The starting design is a 66-residue, three-helix minibinder that lays its first helix against a SnoaL-like domain-containing protein from Actinomycetes. All structures and binding effects described here are predicted by computation, not measured.

Target sequence: MTSTTTVIDRLVEAINAHDLDAIETCFAPGYSVTTPAHPARSFTGRENVRRNWEGILAAHPTVYARAESRVHSGDEIWAEWEYTSDVGEHGQFWFRGVAITVISQGVIESARFYVEPVDTEGSPVRW

Starting binder: MLSDEELERKLNRLTNWMNYDIATKGKEPARKLLKIFEELIKELKDPEKKKKYEKIAERKRKILAQ

The two are predicted to dock like this:
Amino acid sequence: MTSTTTVIDRLVEAINAHDLDAIETCFAPGYSVTTPAHPARSFTGRENVRRNWEGILAAHPTVYARAESRVHSGDEIWAEWEYTSDVGEHGQFWFRGVAITVISQGVIESARFYVEPVDTEGSPVRW
Amino acid sequence: MLSDEELERKLNRLTNWMNYDIATKGKEPARKLLKIFEELIKELKDPEKKKKYEKIAERKRKILAQ
């Protein structure tokens, strides 16, 4: 066993197990998240994390997550996240980007979230 | 005016945000996005692309009517 397991590892495992209780416990009760590219999507309260994942898992039962390219910077963990599902009745859940999580006492206290939809059908932009 | 390629990028992004909103924030935010989505479809020049996105809009309308 290594001591390098992080709350980010726990969160990835909880999401992939579709375990709402485990997901919620990864966050501080007063958790806050800002989404700077989409400010209106910011929210507080870990109960809203649970509610969001409950809806995502219900609508997209094949969804899974990964968090890669992790960098520790003080109390922050920067990671490249992907959330993806099969195409189902509600379409596909497919997002990628960086989340910057502030870890305190083994849980995620806050985050800055720069995760965007994946679009594979657009033409390349030429400059 | 936007090219069909630029319109498709916007339409694809809106589709994904509608899927997110339907799953998490409920139907009302997704209805607002669908309104924008349907307006962008009107600007497409290629009729096959227009048909493609009209089918997506119809599916979302059905989901949001439930």

Early in helix 1, the contacts are largely polar: binder Glu5 and Arg9 hydrogen-bond to target Ser123, and binder Arg13 forms a salt bridge with target Glu116. Further along, the binder's Asn16, Trp17 and Tyr20 cover a surface that includes the target's Phe93, Phe95 and Pro117. Binder Asp21 pairs with target Arg41, while Ala23 and Thr24 rest against target Ile56. Each step alters the template, meaning the best design so far.

Step 1, K60L, ranks lower than the starting design. Binder Lys60, in helix 3, only grazes target His90, yet with leucine there the complex cannot be placed reliably. So slight a contact does not explain the loss.

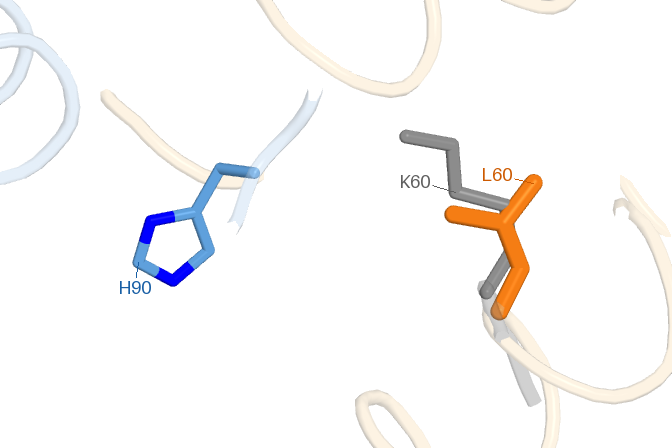
K60L is shown beside target His90, with the old side chain in gray, the new one in orange and the target in blue. Here and below, any dashes link polar atoms that lie close in one sampled model; a bond that most other predictions lack is treated as absent in the text.

With Y20W in step 2, computed binding goes up sharply. Binder Tyr20 lies against target Phe93 and Phe95; tryptophan keeps both and also reaches target Tyr83 and Val115. Its larger ring probably fills this hydrophobic pocket more completely. Its neighbors in helix 1 gain contacts too: Arg13 with target Pro117, Asn16 with target Phe95, and Trp17 with target Val115. This variant becomes the template.

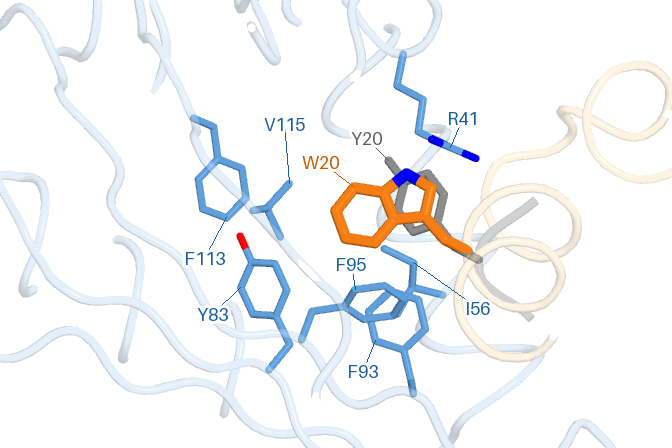
Y20W is shown among target residues including Tyr83, Phe93, Phe95 and Val115.

Step 3 combines E5R+N19Y+K25R+Q66E and is strongly disfavored by the calculation. In the template, Glu5 hydrogen-bonds to target Ser123, Asn19 bonds to the backbone of target Gln92, and Lys25 leans on target Arg51; Gln66 has no lasting contact. The variant has no dependable binding mode. Tyrosine may be too bulky at position 19, but no change is isolated here.

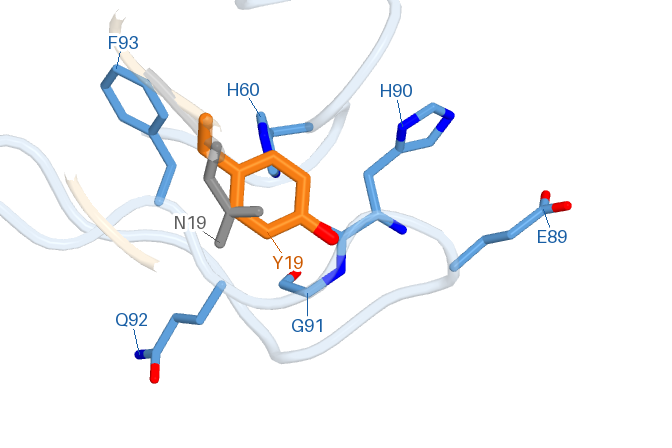
N19Y is overlaid on the template's pose near target His60, Gln92 and Phe93.

R13H, step 4, is predicted to be harmful. Histidine keeps the contact with target Pro117 but loses the salt bridge to target Glu116, plausibly because it is shorter than arginine and mostly uncharged. Binder Asn16 also loses its hold on target Phe95 and Val118.

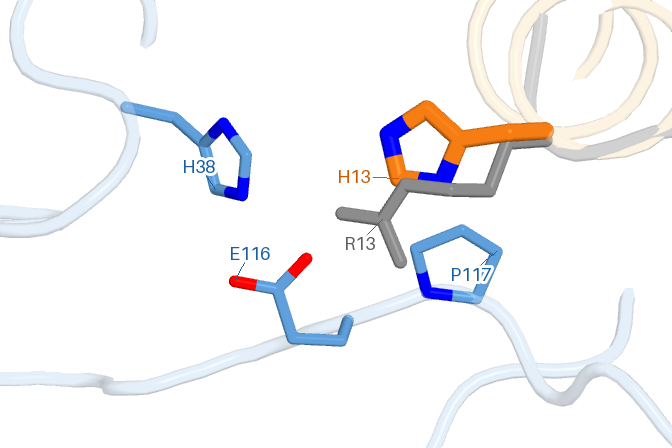
R13H is shown with target His38, Glu116 and Pro117.

Step 5, E5D+N19D+D21E+A23G, ranks far lower. Binder Asp5 no longer reaches target Ser123, and Gly23 lacks the methyl group that rested on target Ile56. Asp19 trades the bond to target Gln92 for one to target His60, while Glu21 keeps the salt bridge with target Arg41. The binder shifts, and its Thr24 also leaves Ile56. New contacts form elsewhere but apparently do not compensate.

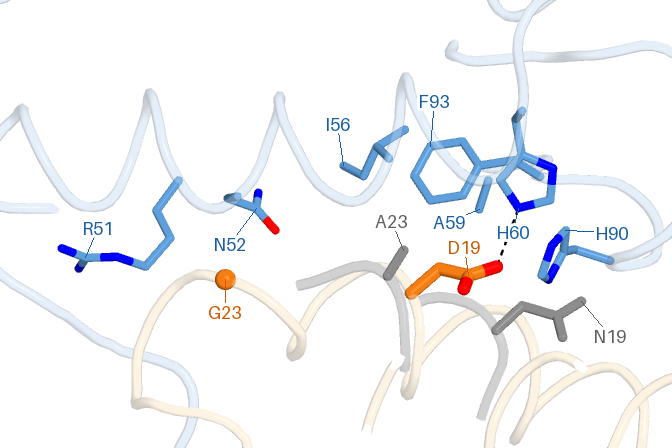
N19D and A23G are shown near target Asn52, Ile56, His60 and Phe93.

In step 6, K25L+R31E+K32D+Q66R sends computed binding steeply down. Binder position 25 moves from target Arg51 to target Asn48, and the other changed positions have no stable target contact before or after. The contacts explain little. Reversing two charges in helix 2 might disturb the binder's own fold or its overall electrostatics.

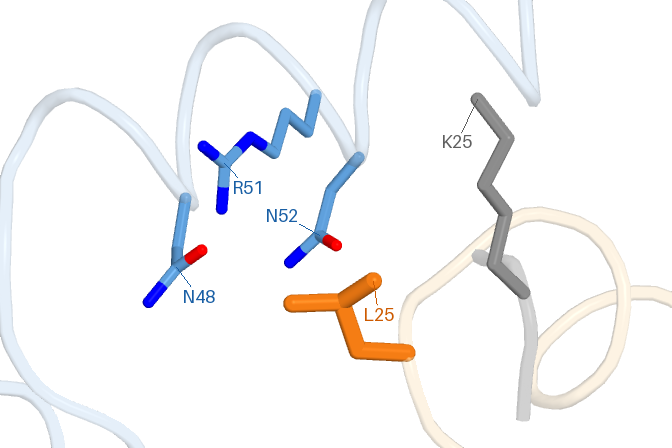
K25L is shown with target Asn48, Arg51 and Asn52.

Step 7 tries R13M+N16T+W20Y+K60S, which is predicted to be very damaging. It removes the charge that pairs with target Glu116, replaces the asparagine lying on target Phe95 and Pro117, and restores the smaller ring at position 20. No reliable complex emerges. Step 2 suggests that losing tryptophan accounts for part of this.

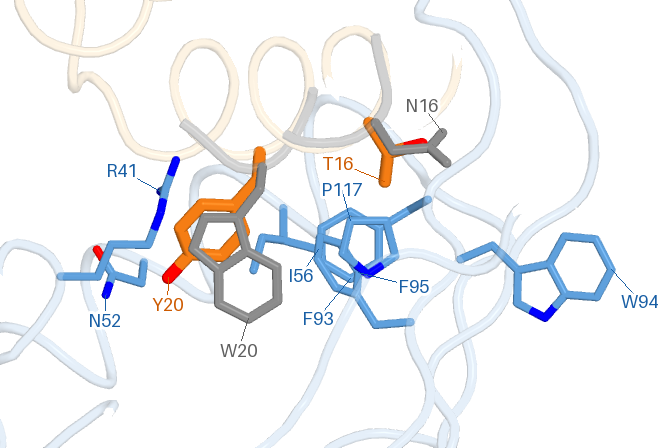
W20Y and N16T are shown near target Phe93, Phe95 and Pro117.

The set R9S+N19S+W20I+D21S, step 8, also ranks far lower. The replaced residues touch the target at Gly122, Gln92, the aromatic pocket and Arg41, respectively, and without them the binder's placement is uncertain. Every new side chain is smaller, so lost packing and the missing Asp21 charge are both plausible causes.

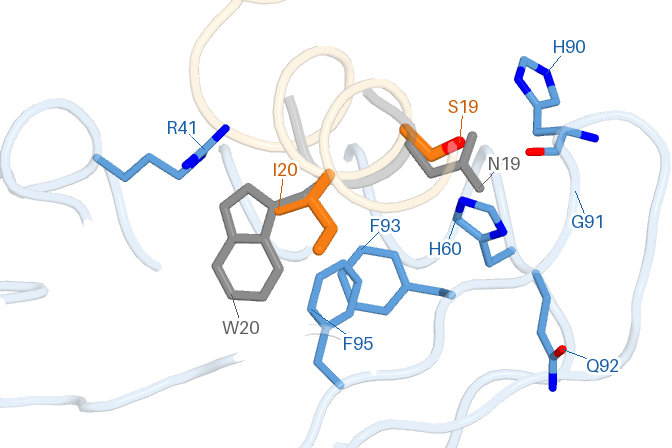
W20I and N19S are overlaid on the template's pose near target Gln92, Phe93 and Phe95.

Step 9, R9K+N12R+A23K+K25D, is heavily disfavored. In the template, Arg9 meets target Gly122, Asn12 brushes target Asp119 and Glu121, Ala23 sits on target Ile56, and Lys25 on target Arg51. The variant yields no trustworthy arrangement. A long, charged lysine may fit poorly in alanine's small nonpolar site, though the other changes could matter as much.

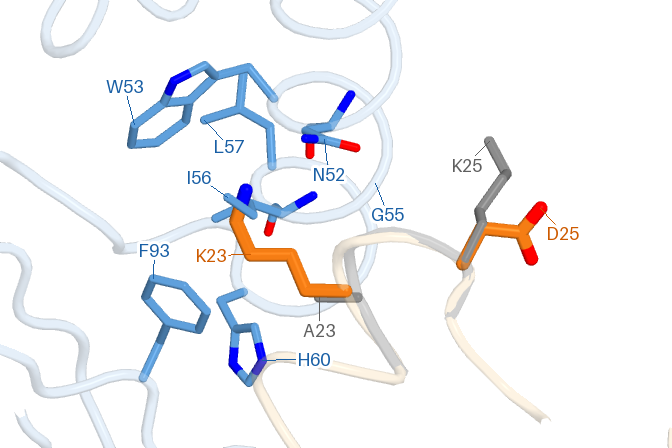
A23K and K25D are overlaid on the template's pose near target Asn52, Gly55 and Ile56.

N16Q in step 10 is predicted to be harmless, ranking about level with the template. Glutamine still lies on target Phe95 and Pro117, but its hydrogen bond goes to the backbone of target Gln92 instead of Val118. Binder Ile63 also gains contact with target His90. The exchange seems roughly even, and the template keeps Asn16.

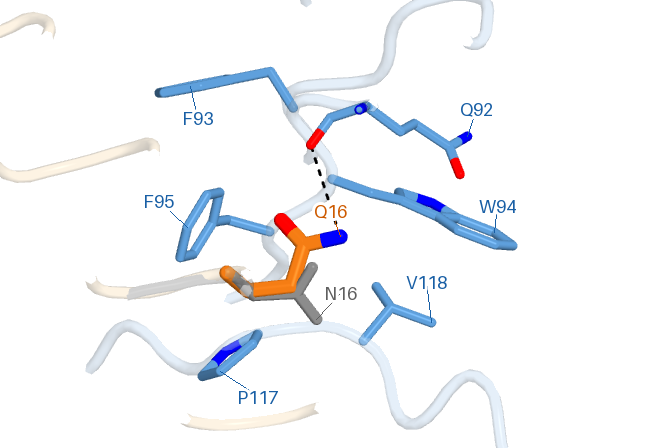
N16Q is shown near target Gln92, Phe95, Pro117 and Val118.

Step 11 combines E5Q+R9Y+K25R+L33E and ranks higher. Binder Gln5 gives up the hydrogen bonds to target Ser123 and rests on target Pro124. Tyr9 spreads across the target's Asp119, Gly122 and Ser123, where arginine met only Gly122; a flat ring may suit this loop. Binder position 25 moves from target Arg51 to target Ala40 and Arg41, bringing like charges together. Glu33 in helix 2 may offset that, since it forms a salt bridge with target Arg41, which leucine hardly reached.

Binder Glu6 also gains contact with target Pro124 and a salt bridge to target Arg126. No single change can take the credit, and all four join Trp20 in the new template.

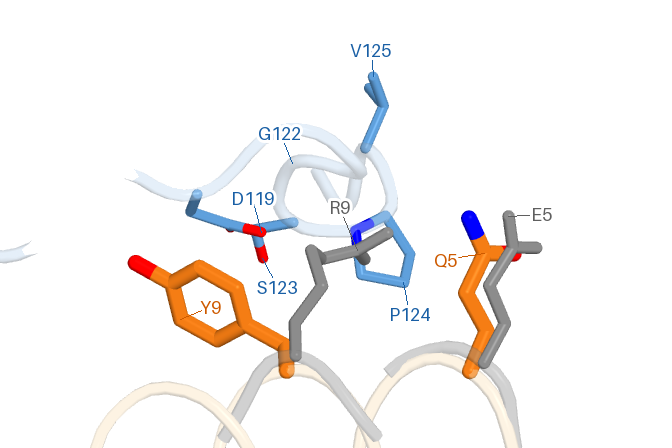
R9Y and E5Q are shown near target Asp119, Gly122, Ser123 and Pro124.

For E6M+W17L+N19L+T24K, step 12, computed binding goes far down. The changes remove Glu6's charge opposite target Arg126, Trp17's broad contact with the target's His38, Arg41, Phe95 and Pro117, and the Asn19 amide near target Gln92. They also put lysine where Thr24 meets target Asn52 and Ile56. With no credible model of the complex, these effects cannot be separated.

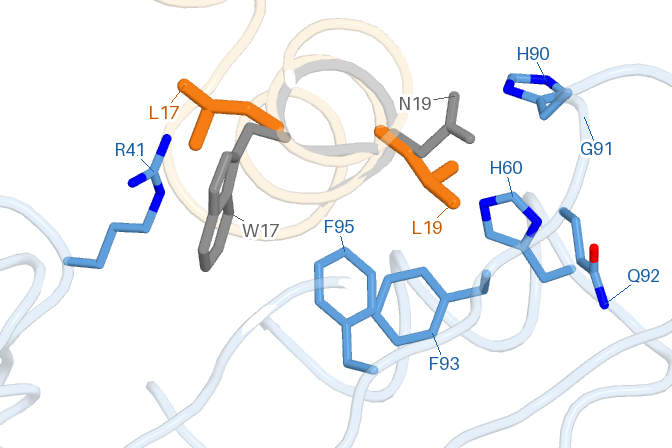
N19L and W17L are overlaid on the template's pose near target Arg41, Gln92 and Phe95.

Step 13, R13Y, is predicted to be highly damaging. Like histidine, tyrosine stays against target Pro117 but forms no salt bridge with target Glu116. Contacts rearrange elsewhere: binder Trp20 gains target Phe113, while Asn19 loses its bond to target Gln92 and Thr24 leaves target Ile56. Together, the two single changes suggest that position 13 needs arginine's charge and reach.

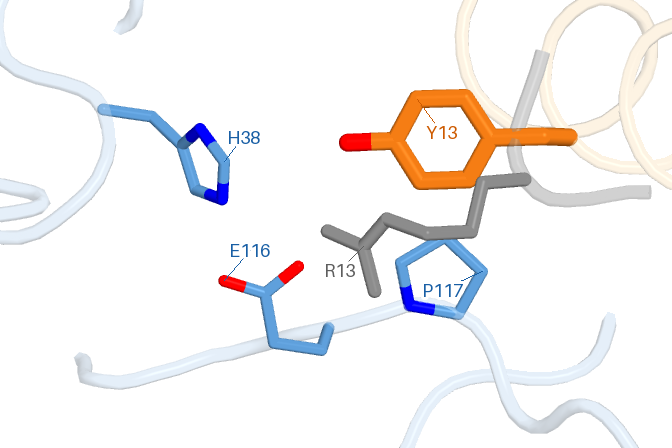
R13Y is shown with target His38, Glu116 and Pro117.

In step 14, E6Y+W17E+W20F+R59D ranks far below the template, and the binder finds no settled position. The charges that paired with target Arg126 and Glu89 are gone, as are both interface tryptophans. Glutamate is probably a poor partner for target Phe95 and Pro117, and phenylalanine may underfill the pocket.

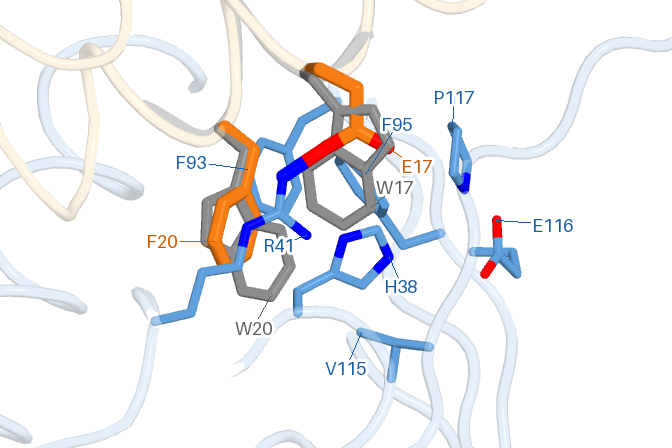
W20F and W17E are shown near target His38, Arg41, Phe93, Phe95 and Pro117.

F37A, step 15, is strongly disfavored by the calculation. Neither side chain at this helix 2 position makes steady contact with the target, and the only interface loss is the salt bridge from binder Glu6 to target Arg126. That seems too little to explain the drop. Phe37 may instead support the binder's core, holding helix 1 in place.

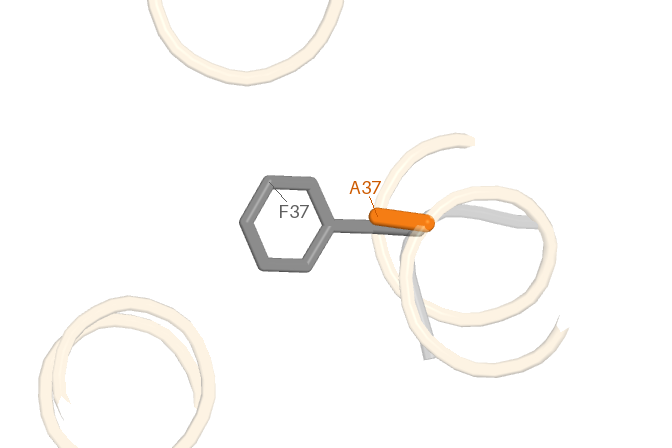
F37A is shown with no target residue close enough to draw.

Step 16, R59A, is predicted to be tolerated, with essentially no change in rank. Arg59 in helix 3 makes a salt bridge and a backbone hydrogen bond with target Glu89, whereas alanine simply touches it. New bonds from binder Asn16 and Asn19 to the target backbone may balance this and other losses. The template keeps Arg59.

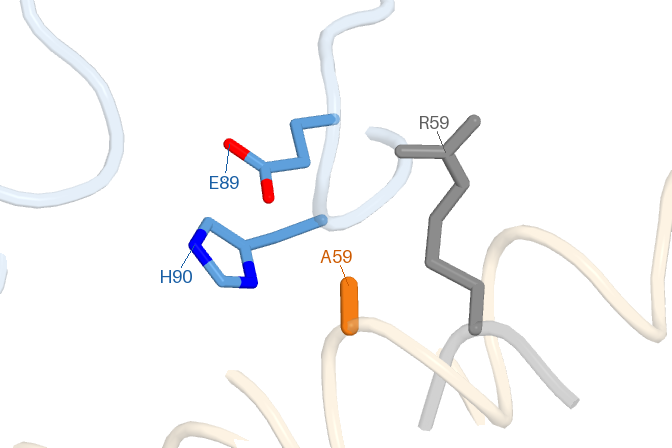
R59A is shown with target Glu89 and His90.

With L2I+Q5S+R13Q+D21Y in step 17, computed binding goes down sharply. In the template, Leu2 skims target Arg126, Gln5 lies on target Pro124, and Arg13 and Asp21 pair with target Glu116 and Arg41. The variant cannot be positioned with confidence, perhaps because both salt bridges lose their binder-side charge at once.

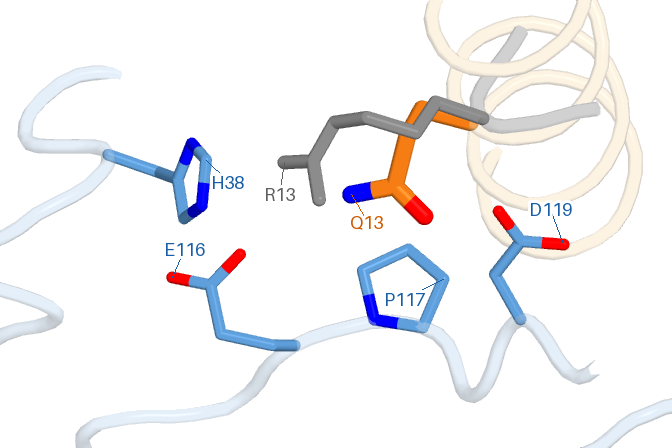
R13Q is shown with target His38, Glu116, Pro117 and Asp119.

The best design overall is the template from step 11, carrying E5Q+R9Y+Y20W+K25R+L33E. It ranks far higher than the start, and its interface is predicted with confidence.

Final binder: MLSDQELEYKLNRLTNWMNWDIATRGKEPARKELKIFEELIKELKDPEKKKKYEKIAERKRKILAQ

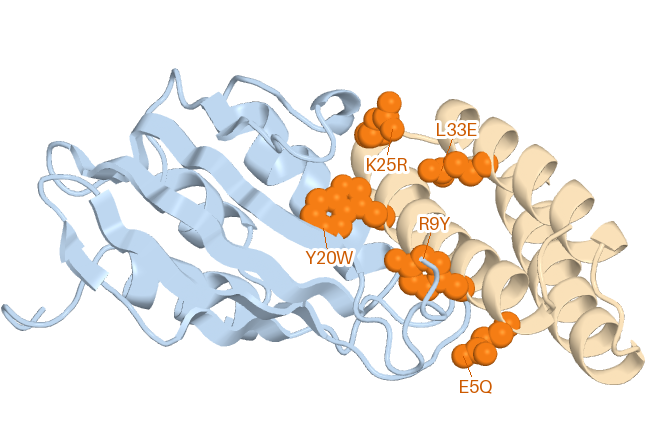
The final complex is shown with the target in pale blue, the binder in pale orange and the side chains that differ from the start as orange spheres.

For this target, the predictions favor an interface carried by binder helix 1. The clearest preferences are tryptophan at position 20, against the target's Tyr83, Phe93, Phe95 and Val115, and arginine at 13, facing target Glu116. Combined changes give less direct support for a large aromatic at 17, asparagine at 19, small side chains at 23 and 24 against target Ile56, acids at 21 and 33 beside target Arg41, and Gln5, Glu6 and Tyr9 along the target's Asp119 to Arg126 loop. Binder position 16 accepts either asparagine or glutamine, and position 59 can do without its salt bridge. The calculations argue against shrinking Trp20, removing the charge of Arg13, or putting leucine at 60. They also favor keeping binder Phe37, even though it makes no steady contact with the target.